User: My target is a PUA domain-containing protein from Thermoprotei, possibly just one domain of it: MQIKREKPSKFELIQLKSVIAYQFGKEAVESIFKSNNSIEVSRYSTGRIRTVYINGEEALYFNPKIGLFSLSMYGASLIFPSIPKETKRIAVITEVFENYTKKTLLAPAVAWSTNDIRDGDEVFIVNENGELLALGKALLCHEEIKKIKRGKVALIKRKR

My starting nanobody is: EVQLVESGGGLVQAGGSLRLSCAASGSISDAGPLGWYRQAPGKQRVVVASILINGNLYYSNSVKGRFTISRDNAKNTVYLQMNSLKPEDTAVYYCWLPYGPPNNYWGQGTQVTVSS

How does it sit?

Model: The structures and binding verdicts here all come from computation, not measurement. Numbering is sequential along each chain, rather than by an antibody scheme.

The binder's CDR2 lies against the target's strand at A111 and W112, with I53 making a backbone hydrogen bond to A111 and Y58 reaching the target's I93, E95 and V96. Binder P98 and Y99 in CDR3 rest on target W112, binder Y37 and W96 meet target E128, and binder D30 forms a salt bridge with target K146.

User: In the first trial, how does Y to I at position 99 alter target recognition?

Model: Predicted recognition worsens. Both side chains touch the target's W112, but a flat aromatic ring may suit that indole better than branched isoleucine. The starting design remains the incumbent.

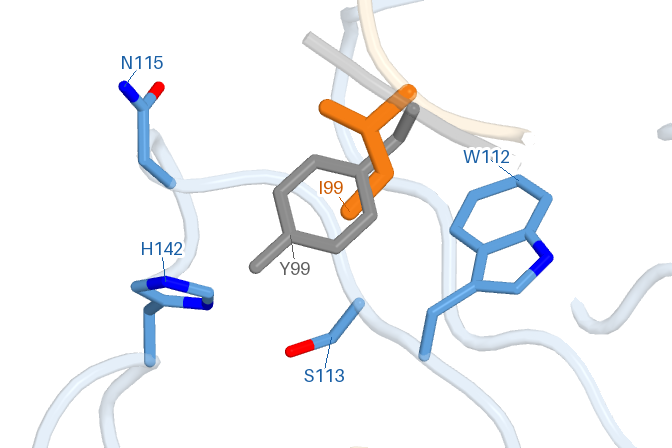
Y to I at position 99, with the old side chain gray, the new one orange, and target W112, S113, N115 and H142 blue. These views use one predicted model apiece and draw its polar contacts as dashes; the description keeps to bonds found in a majority of the models.

User: Does binding get worse or better with P to A at position 33?

Model: Better, the prediction says, and this becomes the incumbent. The CDR1 proline has no steady contact, whereas alanine sits against the target's A111. Removing the ring may let the loop settle onto that strand. Binder V47 also gains target I93, although binder I53 loses target V110 and I145.

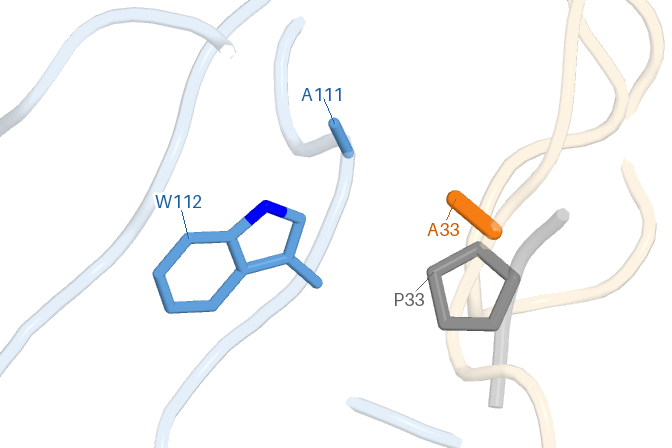
P to A at position 33, with target A111 and W112.

User: Does L to W at position 52, with Y to K at position 58, improve complementarity?

Model: No, predicted binding is far worse, so both are dropped. In the incumbent, L52 touches the target's I93 and P108, and Y58 its V96. The variant cannot be placed reliably on the target. Added bulk or charge could disturb this nonpolar patch, but neither mutation can be singled out.

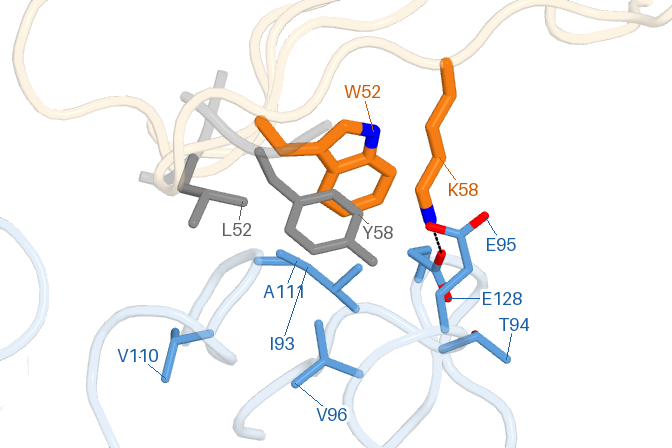
L to W at position 52 and Y to K at position 58, with target I93, E95, V96 and A111.

User: What is the expected affinity change for S to P at position 50 with P to Y at position 101?

Model: An expected decrease, so the incumbent stays. Position 50 still grazes the target's I93 and position 101 still meets its W112, but binder A33 loses target A111 and binder P102 loses target E86. Adding one proline and removing another may reshape the backbone.

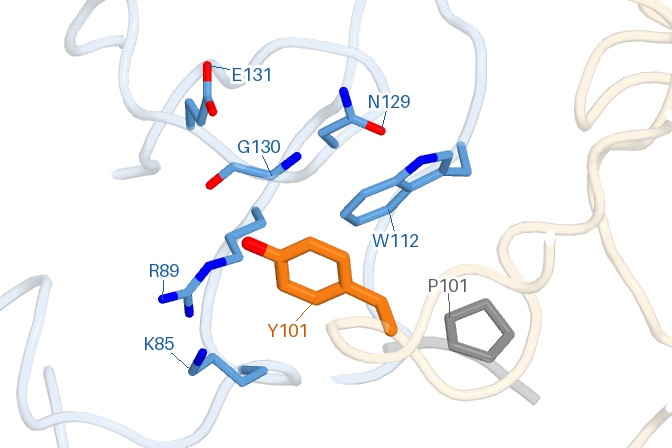
P to Y at position 101, with target K85, R89, W112 and N129, the old binder overlaid on the new pose.

User: Is G to K at position 32 worth synthesizing for tighter binding?

Model: Likely yes: predicted binding improves, making this the incumbent. Glycine only brushes the target's A111, and lysine adds just a light touch on K146, which explains little. The gain may come from a shifted pose: binder N54 picks up target P108 and K149, and binder Y58 packs against target E95, while binder I53 gives up its backbone bond to target A111.

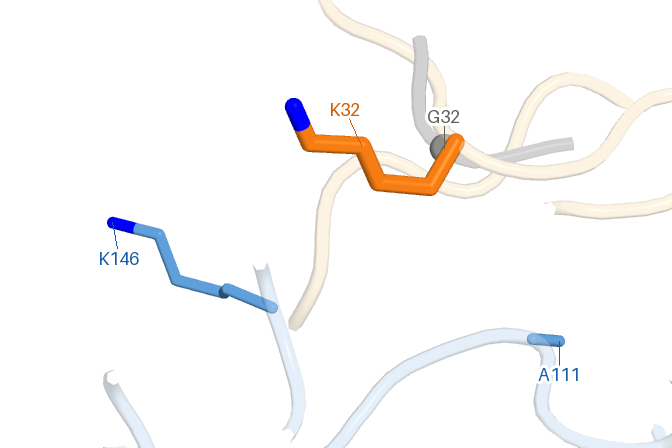
G to K at position 32, with target A111 and K146, the old binder overlaid on the new pose.

User: How does N to D at position 54 affect recognition?

Model: Predicted recognition is essentially unchanged, so asparagine stays. The similarly shaped aspartate keeps the target's P108 but loses K149. A negative charge near a target lysine does not guarantee a salt bridge.

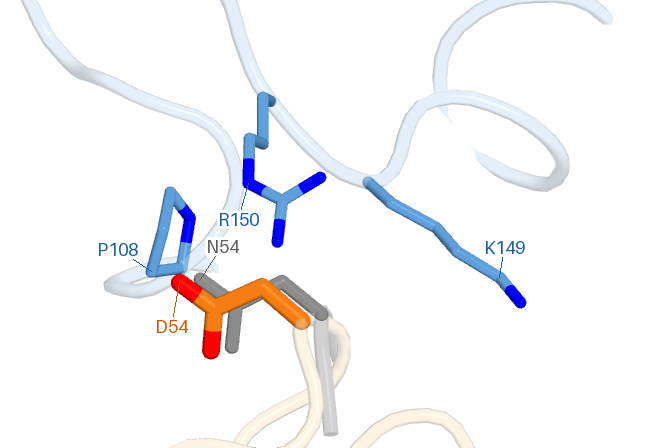
N to D at position 54, with target P108, K149 and R150.

User: Is binding worse or better with G to M at position 100?

Model: Worse, by prediction, and the incumbent holds. Glycine skims the target's W112, while methionine finds no lasting partner. The pose shifts, and binder P101 comes off that tryptophan. CDR3 may need glycine's backbone freedom here.

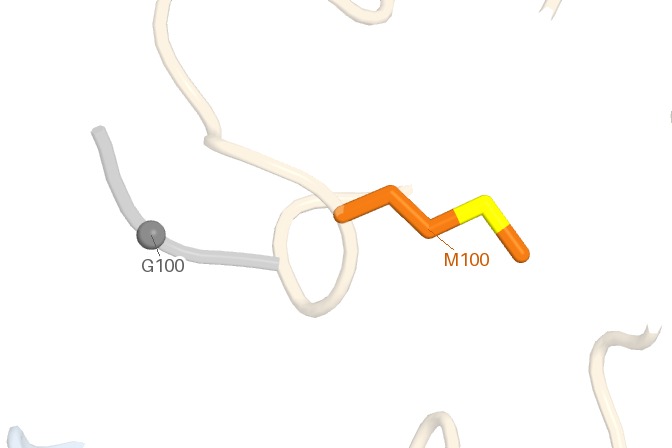
G to M at position 100, the old binder overlaid on the new pose, with no target residue close enough to draw.

User: Does K to N at position 32, with P to R at position 101, improve complementarity?

Model: No, modelled binding worsens, and neither is kept. Unlike the lightly touching lysine, asparagine lies against the target's W112 and hydrogen-bonds to its S113 backbone. However, arginine only grazes target E86 and W112, where proline sits snugly. The pose moves, and binder W96 loses target A111.

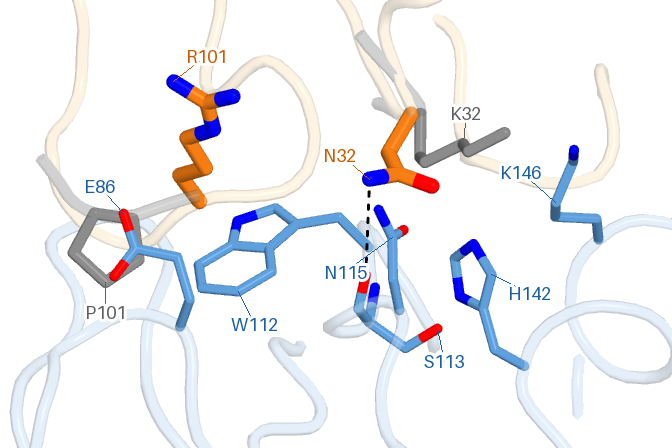
K to N at position 32 and P to R at position 101, with target E86, W112 and S113, the old binder overlaid on the new pose.

User: What affinity change is expected for P to R at position 101 alone?

Model: A large predicted decrease, leaving the incumbent in place. Arginine holds neither of proline's target partners, E86 and W112, and the pose shifts. Proline's compact ring probably both shapes the loop and fits the surface. The preceding pair suffers less, so asparagine at 32 may cushion this loss.

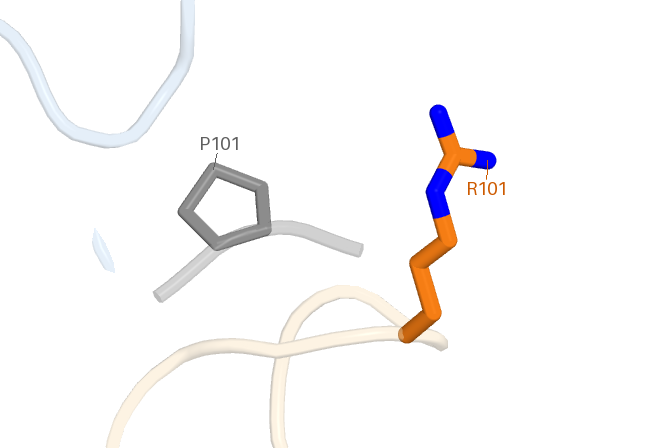
P to R at position 101, the old binder overlaid on the new pose, with no target residue near enough to show.

User: Is N to Q at position 56, with G to M at position 100, worth synthesizing?

Model: No, it is predicted to bind far worse, so both are discarded. Neither residue at 56 holds the target steadily. Methionine again loses glycine's light touch on target W112, and binder N104 leaves it too. The contacts do not explain why the pair fares worse than methionine alone.

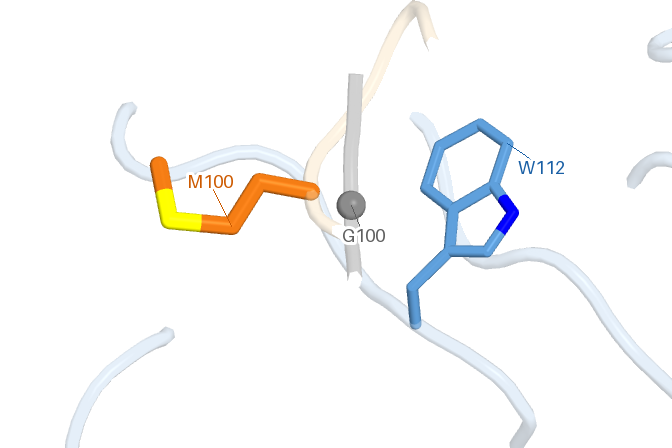
G to M at position 100, with target W112.

User: How does Y to F at position 58, with W to M at position 96, alter recognition?

Model: Predicted recognition worsens sharply, and the incumbent stands. Phenylalanine still lies against the target's E95 and V96 but, lacking the hydroxyl, loses the hydrogen bonds to E95 and N99, along with contact to Y100. Methionine loses tryptophan's hold on target A111 and E128, and binder Y37 stops hydrogen-bonding to E128. Either mutation could be responsible.

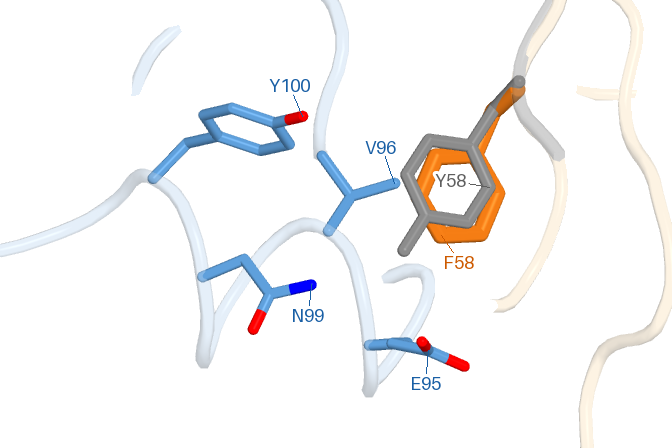
Y to F at position 58, with target E95, V96, N99 and Y100.

User: Does binding get worse or better with just N to Q at position 56?

Model: Most likely neither, by prediction, so asparagine stays. It has no steady partner, and the longer glutamine merely brushes the target's R150. This position appears peripheral.

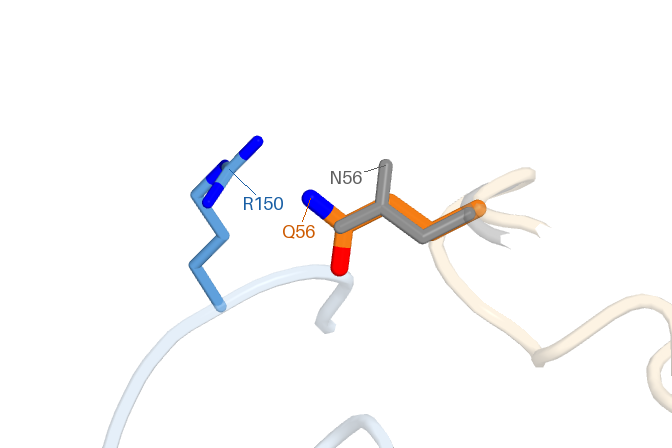
N to Q at position 56, with target R150.

User: Does P to G at position 98 improve complementarity?

Model: No, predicted binding worsens, so proline is retained. Its slight contacts with the target's A111 and W112 vanish and the pose shifts. Binder K32 gains hydrogen bonds to target S113 and N115, but binder V47 loses target I93 and binder Y58 its packing on target E95. Proline's value may be stiffening CDR3.

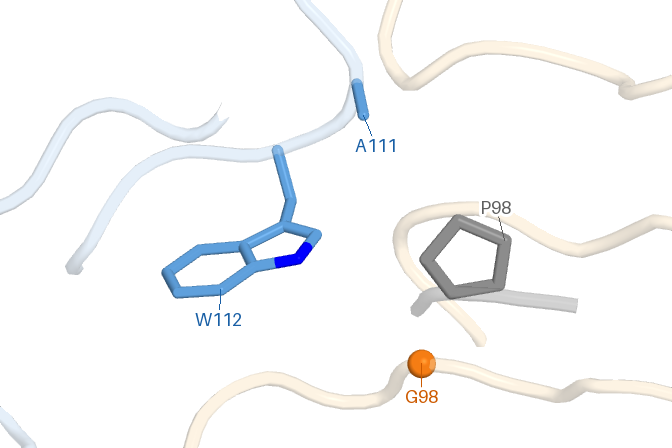
P to G at position 98, with target A111 and W112.

User: What affinity change is expected for N to L at position 54 with Y to G at position 58?

Model: A steep predicted decrease, and neither carries forward. Leucine keeps the target's P108 and trades K149 for R150. Glycine abandons all of tyrosine's target partners: E95, V96, N99 and Y100. Uncovering that helix is the likelier cause, though this pair cannot establish it.

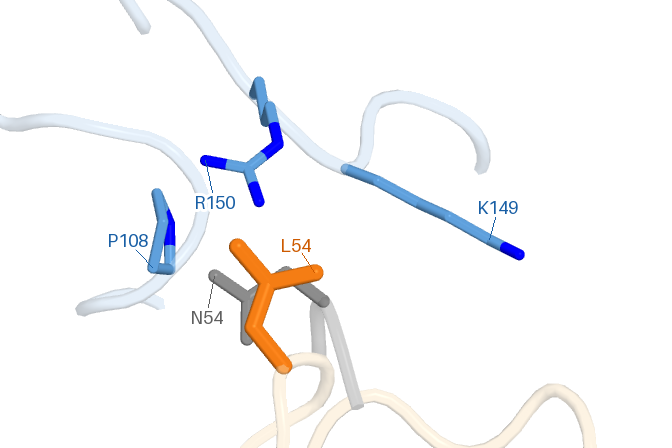
N to L at position 54, with target P108, K149 and R150.

User: Is W to M at position 96 worth synthesizing by itself?

Model: No, predicted binding is far worse, so tryptophan stays. Its broad ring spans the target's A111 and E128, while methionine hardly reaches E128. The pose shifts, binder Y37 loses its hydrogen bond to E128, and binder V47 leaves target I93 and E95. This mutation could alone account for the earlier loss alongside phenylalanine at 58.

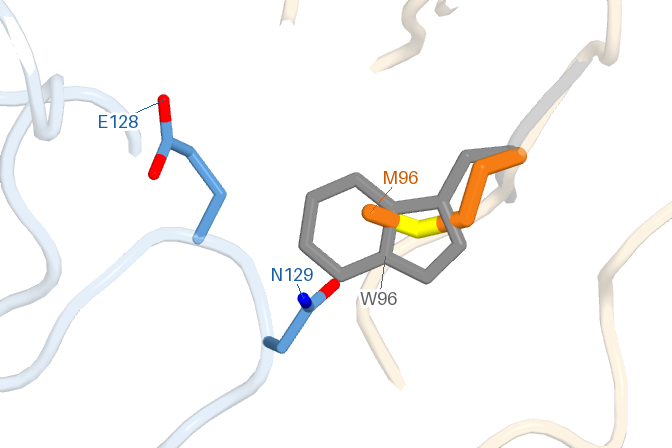
W to M at position 96, with target E128 and N129, the old binder overlaid on the new pose.

User: How does K to R at position 32, with I to E at position 53, alter recognition?

Model: Predicted recognition improves, and this becomes the incumbent. Where lysine hardly touches, arginine hydrogen-bonds to the target's backbone at A107, V110, I145, K146 and I148, and rests against V110 and A111. Its guanidinium group suits a cluster of backbone carbonyls. Position 53 moves from target P108 to K149, a plausible neighbor for glutamate, though no salt bridge appears. The two mutations share the credit.

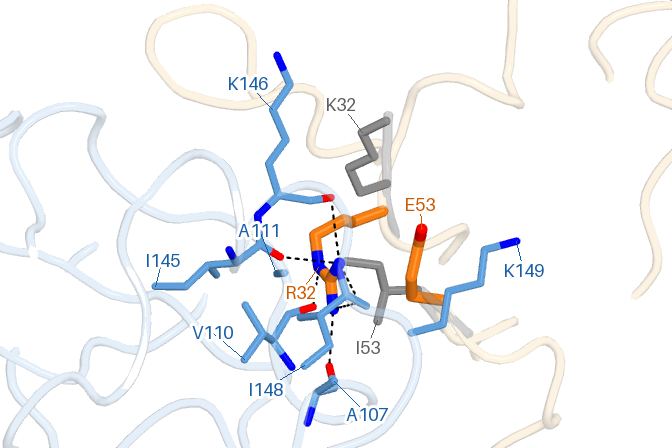
K to R at position 32 and I to E at position 53, with target A107, V110, A111, I145, K146, I148 and K149.

User: Which design is best overall, and what does this target want?

Model: That last incumbent, with R32, A33 and E53, has a confidently modelled interface and is predicted to bind far better than the start: EVQLVESGGGLVQAGGSLRLSCAASGSISDARALGWYRQAPGKQRVVVASILENGNLYYSNSVKGRFTISRDNAKNTVYLQMNSLKPEDTAVYYCWLPYGPPNNYWGQGTQVTVSS

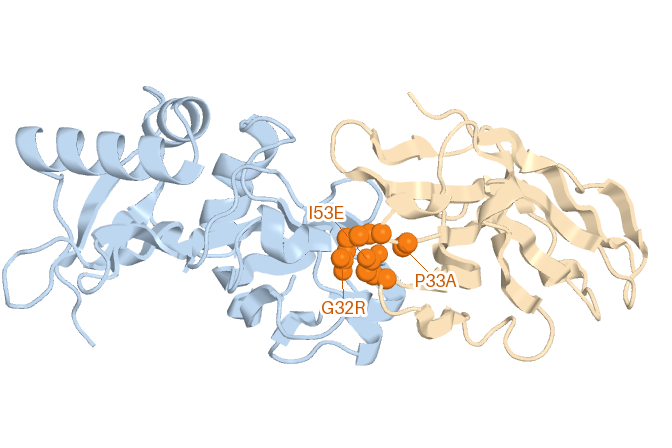
The final complex, target pale blue and binder pale orange, with side chains that differ from the start as orange spheres.

The predictions favor a long, positive hydrogen-bond donor at binder position 32, reaching the target's backbone, with alanine beside it at 33. Glutamate at 53 is supported only together with that arginine.

They favor a broad aromatic at binder 96, spanning target A111, W112 and E128, supported by binder Y37. Binder Y58 offers a ring and hydroxyl to the target's E95 to Y100 helix, although it is never changed alone.

Around target W112, they favor keeping the binder's P98, Y99, G100 and P101, whereas binder 54 and 56 tolerate conservative swaps. Avoid shrinking 96, loosening 98, or putting long side chains at 100 or 101.